Student: The target is a PIG-L family deacetylase from Bacteroidota, possibly just one domain of it. The site mixes greasy side chains with polar groups and exposed backbone. How does a nanobody cover the greasy parts without leaving hydrogen-bonding groups unpartnered?

The target sequence is MEHEGSTGFHSMFDGRSVEVVDHVRNILRSSNEVEVLVGTDSHNHSRHTVYCTAIVLRFKKNGAQVIYRRERAPKVTDLWTRLWGEVERSLNVALLLRGTGEIPVRRIDMDLNSDARFGSHKLHAAAVGYIRSHGYEPHTKPDLLIATWAANLLCNGGVRMHEAPTPLSGTGAT

The starting nanobody is DVQLVESGGGLVQPGGSLRLSCAASESLLSIDAMAWYRQGPGEQRELVAVIKGEGFSLYADSVKGRFTISRDNAKNMVYLLMSNLRPEDTAVYYCNRFRRGPWGQGTQVTVSS

This is the structural model for those sequences.
Amino acid sequence: MEHEGSTGFHSMFDGRSVEVVDHVRNILRSSNEVEVLVGTDSHNHSRHTVYCTAIVLRFKKNGAQVIYRRERAPKVTDLWTRLWGEVERSLNVALLLRGTGEIPVRRIDMDLNSDARFGSHKLHAAAVGYIRSHGYEPHTKPDLLIATWAANLLCNGGVRMHEAPTPLSGTGAT
Amino acid sequence: DVQLVESGGGLVQPGGSLRLSCAASESLLSIDAMAWYRQGPGEQRELVAVIKGEGFSLYADSVKGRFTISRDNAKNMVYLLMSNLRPEDTAVYYCNRFRRGPWGQGTQVTVSS
């Protein structure tokens, strides 16, 4: 039986669909000291907002692997609503992993700025408190935001990481 | 545009190791993510590893634990250290910027007993 909240996840490097809880659980069993981080990024297109949530499995000595879900939603023009949508999606994935999978998520990365000069300052305090109240470590700018960086690659790159660009001869390729 | 020249491929027995190099014609400091790709016989080119800056790296499941991507921005070099090679790793390997860029000639890796 497929859990509805666990669908739509793909391995970054081959693009194959994965059963997210089982997939993460298998990696944790085969590796020691794996840190699980979650983050979301979004981009507006002409008619849609695309959200991409990344689960980063960080190995102590050997880099990381990424599982992700891309979701298309009606276009969200309000910045605060879109940024909060990122926070909610990250939390929902973290809760799925903790609840269904009994997988400890350590950290949720959020592309928010604590600097009062930026408009996101008020949202920053709310998001940090919200994430912390659920037992996760919130990370925001200027810290290194590994999971939002991974989400950005997958959201901004337009889709399939498995299909590398076609080779081009010469300089000046698009 | 940055030109990239791959080298270090060759014939190796299963279980062996190789270190691939990628020399860039210009500074890599402005390029956030560099990557290695490979294309096996009759297959599509696939992403193998990505590195952000000089520290954080991501790997395809098929190579995790066996391959290590690294980057030396001062020397304008990207590397792929491959260990415990398998026949399935036989491919032409390409270095590139993650988002775009022209492809070089690649470097052939052949793993054969």

Tutor: We can compare each mutant with the working design, the best one so far. All structures and outcomes here are predictions from modeled complexes, not measurements. Numbering is sequential along each chain, without an antibody scheme, and every change is in the binder.

Student: Val50 rests against target Phe13 and Trp149, Ser57 shares a backbone hydrogen bond with target Ala64, and Arg99 contacts target Asn156. Should I expect Val50Ala, Ser57Ala and Arg99Ser to boost binding?

Tutor: No, expect a large decline. No reliable complex emerges. Trimming valine may leave a gap beside the target's aromatic rings, but the changes cannot be judged separately.

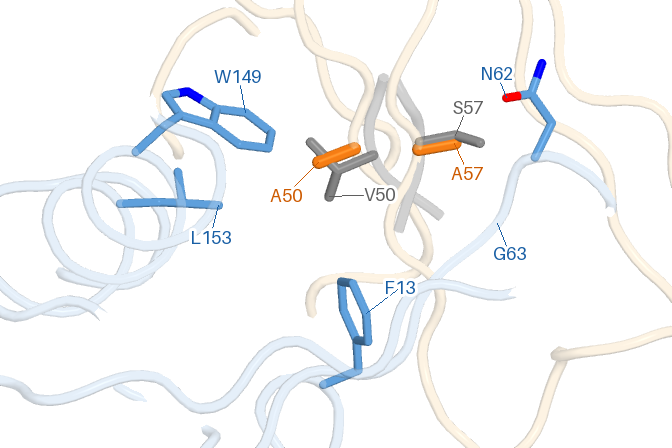
Val50Ala and Ser57Ala near target Phe13, Gly63 and Trp149, with old side chains gray, new ones orange and target residues blue. The close-ups each come from a single predicted structure, whose polar contacts are dashed; the text follows the consensus of the predictions, so the two can differ.

Student: Leu58 sits among target Met12, Phe13, Ala64, Val66 and Trp149, while Arg100 and Pro102 graze target Thr174 and Leu168, respectively. Could Leu58Phe, Arg100Ile and Pro102Ala boost binding?

Tutor: No, they likely reduce it, and the binder's placement becomes uncertain. A rigid ring may be too bulky for the leucine's enclosed spot.

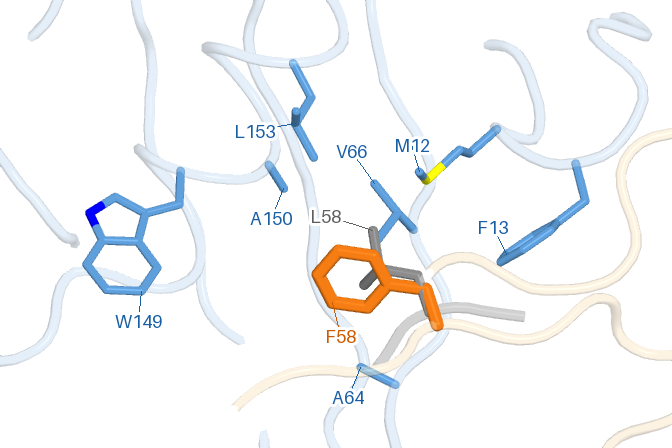
Leu58Phe among target Met12, Phe13, Val66 and Trp149.

Student: If you tried Ser57Gly alone, at that backbone link to target Ala64, what outcome would you anticipate?

Tutor: A predicted improvement, so it enters the working design. Gly57 keeps the same hydrogen bond, and the contacts don't explain the gain. Perhaps glycine's freedom lets CDR2 settle more easily along the target's strand.

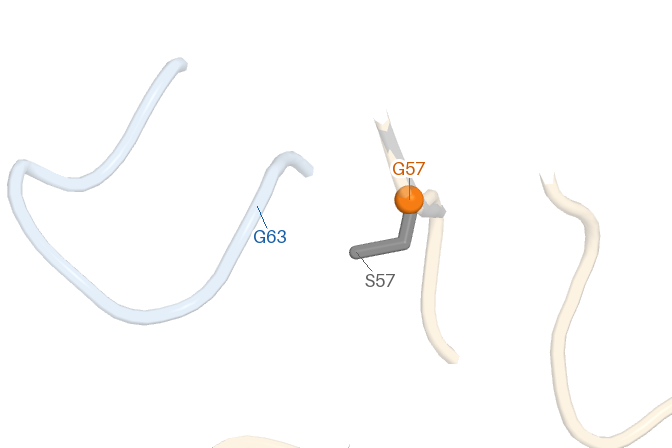
Ser57Gly beside target Gly63.

Student: Phe56 lies against target Arg58, Ala64, Ile146 and Trp149, Phe98 against target Met12 and Leu153, and Arg99 now against target Val159. What would you expect Phe56Trp, Phe98Leu and Arg99Gly to do?

Tutor: Probably weaken binding greatly, with no trustworthy arrangement to inspect. Both phenylalanines cover greasy surface, and a larger or smaller replacement may fit it poorly.

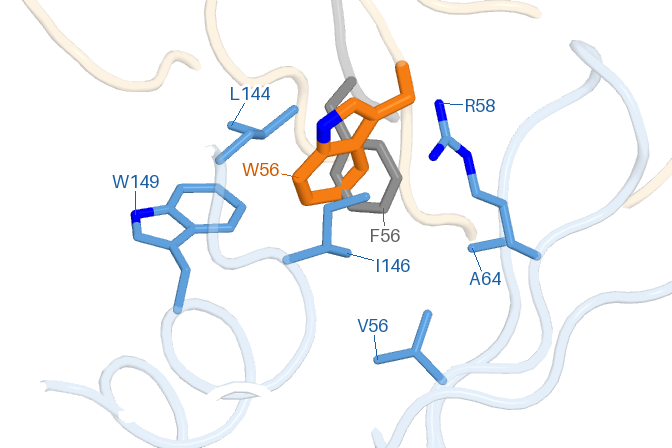
Phe56Trp near target Arg58, Ala64, Ile146 and Trp149.

Student: Val50 contacts target Phe13. Tyr59 lies along target Asn62 and Gly63 and bonds to the backbone of Ala64, while Arg100 has no lasting partner. Is the Val50Leu, Tyr59Arg, Arg100Lys mutant a stronger binder?

Tutor: No, it's predicted to be much weaker, and its position is unresolved. Leucine's longer reach or the loss of tyrosine's flat ring could disturb the fit.

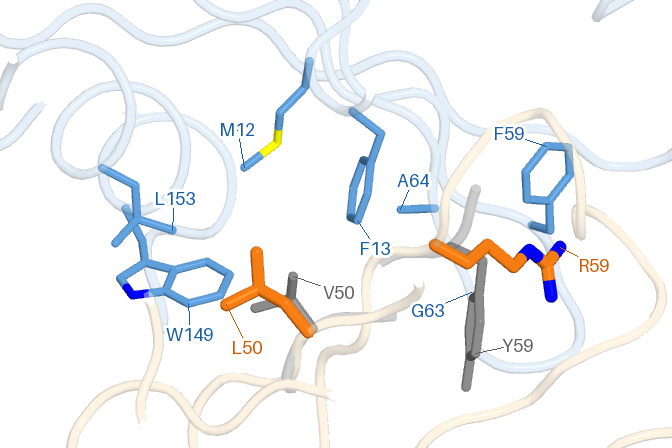
Tyr59Arg and Val50Leu near target Phe13, Gly63, Ala64 and Trp149.

Student: Ile51 brushes target Trp149, Leu58 fills its greasy pocket, and Gly101 makes no regular contact. In what direction, if any, would Ile51Met, Leu58Asn and Gly101Asp move binding?

Tutor: Sharply downward, by prediction, with no dependable docking. I suspect asparagine, since burying an amide among nonpolar groups costs it its water partners.

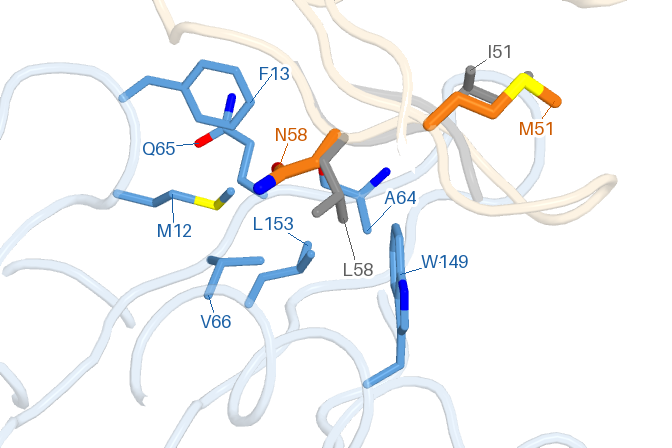
Leu58Asn and Ile51Met, laid onto the earlier design's pose, near target Met12, Phe13 and Trp149.

Student: With Val50 against target Phe13, Arg99 against target Val159 and Gly101 free, should I expect Val50Trp, Arg99Met and Gly101Asn to boost binding?

Tutor: No, expect a steep decline. The model cannot place this mutant convincingly. Tryptophan may overfill the valine's space, and replacing glycine could restrict CDR3.

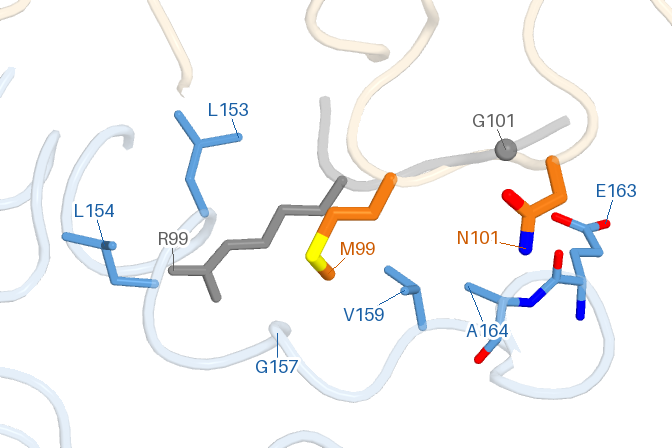
Arg99Met and Gly101Asn, laid onto the earlier design's pose, near target Leu153, Val159 and Glu163.

Student: Lys52 leans on target Trp149, Gly57 bonds to target Ala64, and Leu58 occupies the pocket by target Phe13. Could Lys52Ile, Gly57Thr and Leu58Phe boost binding?

Tutor: No, they likely reduce it greatly, and no clear binding mode appears. Two branched side chains and a ring may crowd a stretch that runs close to the target.

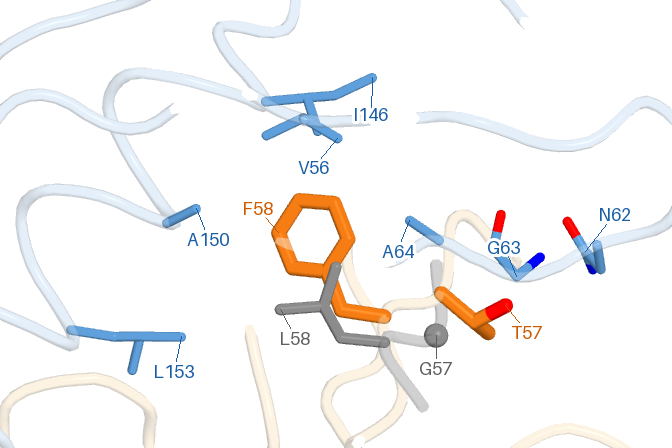
Leu58Phe and Gly57Thr near target Gly63, Ala64 and Leu153.

Student: Ile51 skims target Trp149, Arg97 has no stable contact, and Arg99 meets target Val159. If you tried Ile51Leu, Arg97Ser and Arg99Ser, what would you anticipate?

Tutor: A large predicted decline, with the geometry in doubt. The old contacts explain little, though the arginines might help shape CDR3.

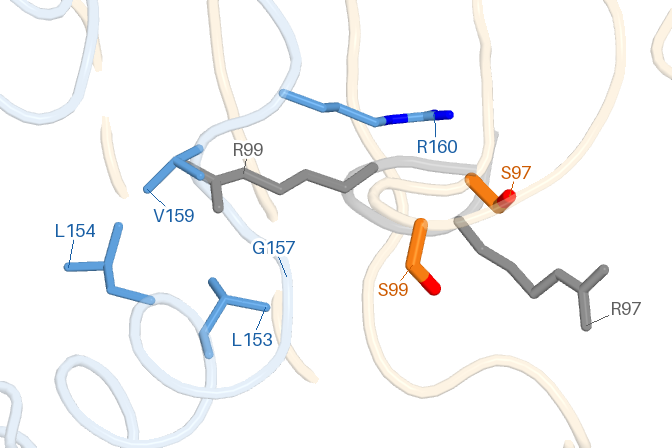
Arg99Ser and Arg97Ser near target Leu153, Val159 and Arg160.

Student: What would you expect from Ile51Arg alone, given the isoleucine's faint contact with target Trp149?

Tutor: Probably weaker binding. Arginine still grazes Trp149, but binder Asp32 loses its hydrogen bond to that residue, and binder Val50 leaves target Phe13. I infer that isoleucine holds its neighbors in position.

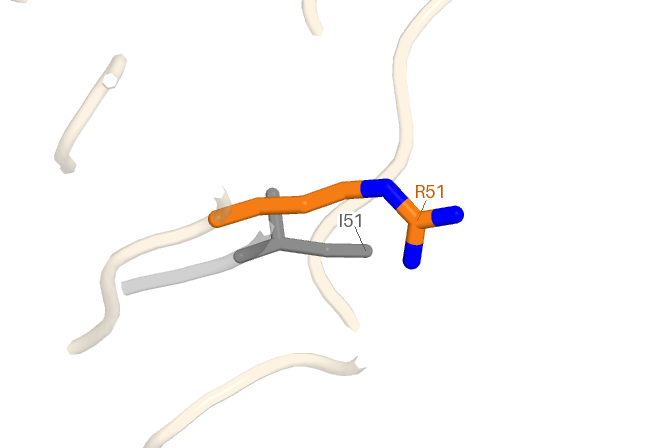
Ile51Arg, with no target residue close enough to be drawn.

Student: Asp32 hydrogen-bonds to target Trp149, Lys52 rests on the same residue, and Pro102 has no consistent partner. Is the Asp32Asn, Lys52Ser, Pro102Trp mutant a stronger binder?

Tutor: Yes, it's predicted to be much stronger, and all three changes carry forward. The binder shifts. Asn32 hydrogen-bonds to target Trp149 and Asn152 and touches Leu153, while Ser52 stays against Trp149. Trp102 spreads across target His162, Glu163, Ala164 and Pro165. Elsewhere, binder Ala33 reaches target Leu153, binder Asn96 meets target Met161, and binder Arg45 forms a salt bridge with target Glu163.

The broad ring plausibly anchors the target's loop, while an amide can both donate and accept hydrogen bonds. No single change can take the credit.

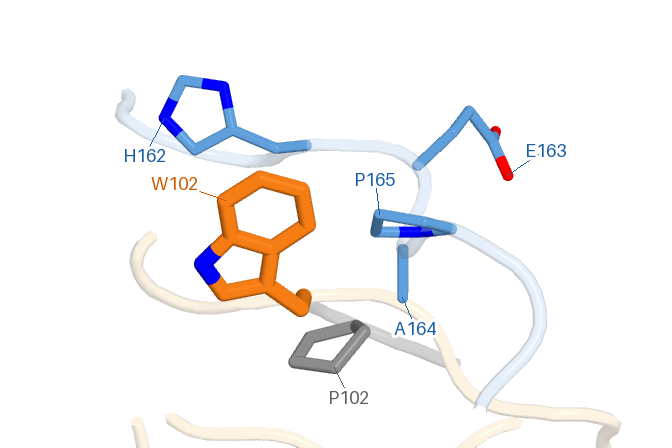
Pro102Trp against target His162, Glu163, Ala164 and Pro165.

Student: Val50 touches target Phe13 and Trp149, Ile51 brushes Trp149, and Phe56 covers target Arg58, Ala64 and Ile146. Which way would Val50Leu, Ile51Leu and Phe56Val move binding?

Tutor: Far downward, in the prediction. Leu50 keeps Trp149 but trades Phe13 for target Met12, Leu51 still only grazes Trp149, and Val56 retains just Ile146. Valine seems too short to span what the ring covers.

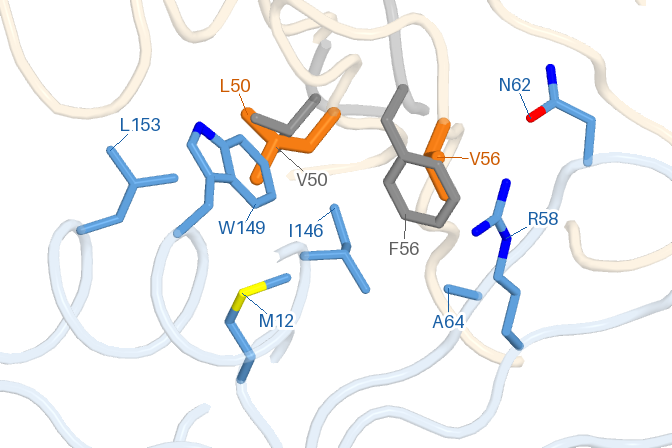
Phe56Val and Val50Leu near target Met12, Arg58, Ile146 and Trp149.

Student: Arg100 now hydrogen-bonds to the backbone of target Gly158, but sits near the like charge of target Arg160. Should I expect Arg100Gly to boost binding?

Tutor: No, expect a decline. Glycine merely skims target Glu163. Binder Arg45 loses its salt bridge, and binder Asn96 and Arg99 lose target Met161 and Val159. In this pose, arginine's hold on the loop apparently outweighs the repulsion.

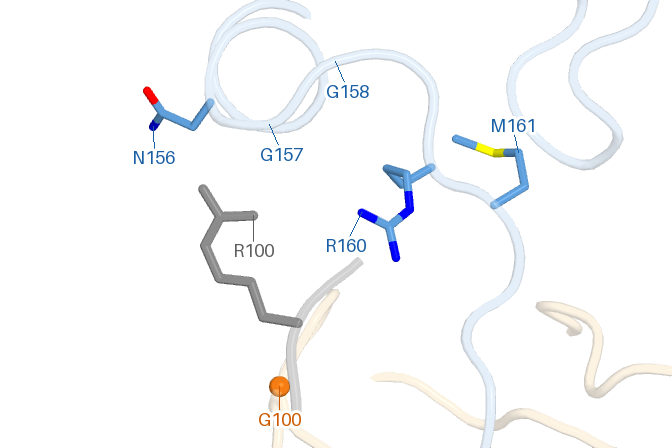
Arg100Gly near target Gly158, Arg160 and Met161.

Student: Val50 and Leu58 both contact target Phe13 and Trp149, and Asn96 touches target Met161. Could Val50Pro, Leu58Gln and Asn96Trp boost binding?

Tutor: No, they likely reduce it severely, leaving no credible complex. Proline can disrupt a strand, glutamine brings polarity into a greasy pocket, and tryptophan needs room, so any could be responsible.

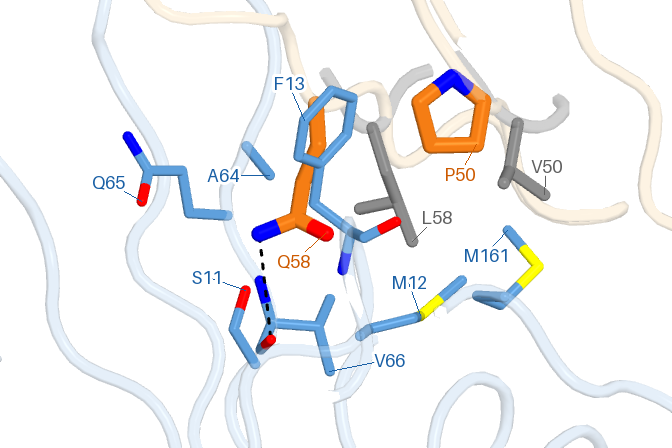
Leu58Gln and Val50Pro near target Met12, Phe13 and Val66.

Student: Leu29, Ser30 and Gly53 have no persistent target contacts. If you tried Leu29Ser, Ser30Gly and Gly53Pro, what would you anticipate?

Tutor: A predicted improvement, and all three join the working design. Ser29 and Gly30 remain out of contact, and Pro53 only brushes target Trp149, so contacts hardly account for it. Proline might steady the CDR2 turn, or CDR1 might relax.

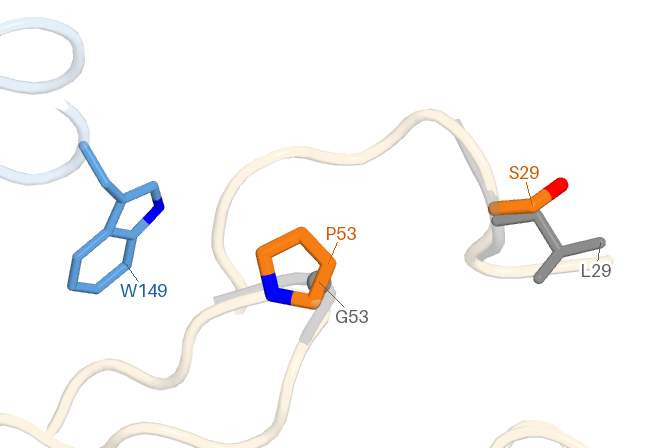
Gly53Pro and Leu29Ser, with target Trp149.

Student: Phe98 nestles against target Met12, Leu153 and Leu154. What would you expect Phe98Val to do?

Tutor: Probably weaken binding greatly. Valine touches target Met161 instead, and the binder shifts. Binder Leu47 and Lys64 gain contacts, but the Arg45 salt bridge goes, along with the contacts of binder Asn96 and Arg99. This lone change suggests that the ring's reach seats CDR3, and that being greasy is not enough.

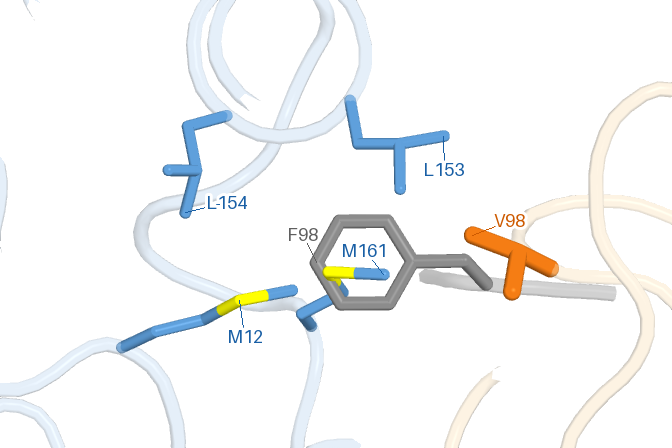
Phe98Val near target Met12, Leu153, Leu154 and Met161.

Student: Ile51 and Ser52 touch target Trp149, the former only lightly. Arg100 bonds to target Gly158 and lies against Arg160. Is the Ile51Met, Ser52Val, Arg100Gln mutant a stronger binder?

Tutor: No, it's predicted to be far weaker. Met51 and Val52 keep similar contacts, but Gln100 just grazes target Pro165. The binder moves, and despite new contacts from its Pro53, Phe56 and Phe98, it loses two Asn32 hydrogen bonds and the Arg45 salt bridge. As with glycine, giving up Arg100 may release the target's loop, although the other changes could contribute.

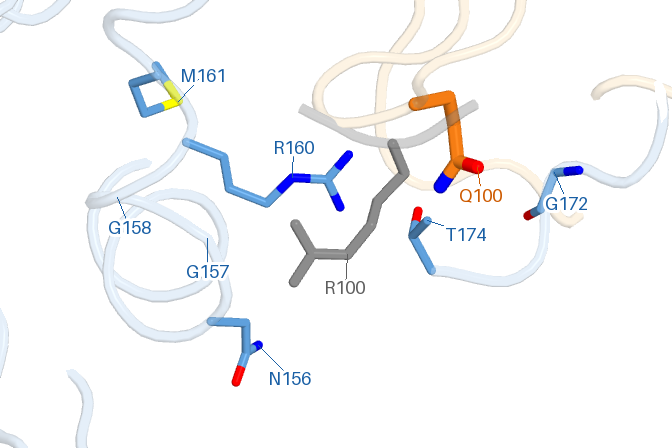
Arg100Gln near target Gly158, Arg160 and Met161.

Student: Leu58 sits in its pocket, Tyr59 contacts target Gly63 and bonds to Ala64, and Arg97 skims target Met161. In what direction would Leu58Tyr, Tyr59Met and Arg97Leu move binding?

Tutor: Steeply downward, according to the model, which finds no settled orientation. Tyrosine may bring too much bulk and polarity to the leucine's pocket.

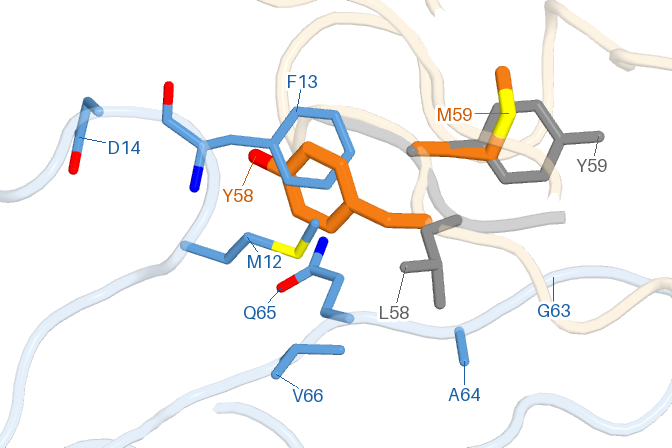
Leu58Tyr and Tyr59Met, laid onto the earlier design's pose, near target Phe13, Gly63 and Ala64.

Student: Which design comes out best overall?

Tutor: The one carrying Leu29Ser, Ser30Gly, Asp32Asn, Lys52Ser, Gly53Pro, Ser57Gly and Pro102Trp. It is predicted to bind far better than the start, with a confidently modeled interface.

Its sequence is DVQLVESGGGLVQPGGSLRLSCAASESLSGINAMAWYRQGPGEQRELVAVISPEGFGLYADSVKGRFTISRDNAKNMVYLLMSNLRPEDTAVYYCNRFRRGWWGQGTQVTVSS

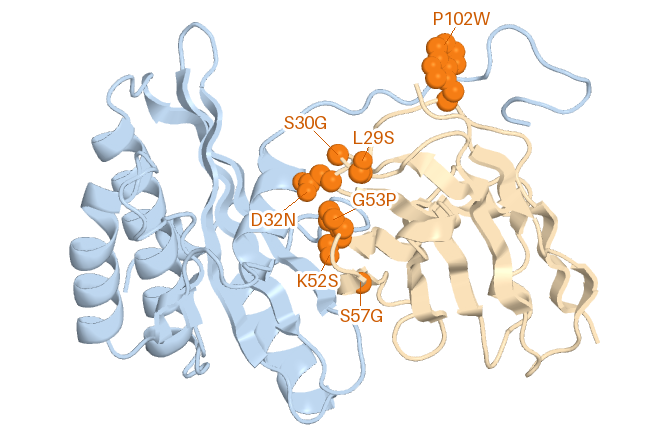
The whole final complex, with the target pale blue, the binder pale orange and side chains that differ from the start as orange spheres.

Student: So what does this target want from a binder?

Tutor: The predictions favor closely fitted nonpolar side chains over its greasy patch. Binder Val50 and Leu58 meet target Phe13 and Trp149, Phe56 reaches target Ile146, and Phe98 covers target Met12, Leu153 and Leu154.

Around that patch, they favor backbone pairing. Binder Gly57 and Tyr59 bond to target Ala64, while binder Arg99, Gly101 and Trp103 pair with the target's loop at Arg160 and His162. Arginine suits binder position 100, reaching target Gly158, and binder Arg45 complements target Glu163. An amide at binder position 32, a small serine at 52 and a broad ring at 102 are favored as a set.

The predictions argue against shrinking Phe98, stripping Arg100 of its side chain or putting charge at Ile51. They also discourage resizing Val50 or Phe56 and placing polar or aromatic residues at Leu58, though those changes appear only in combinations.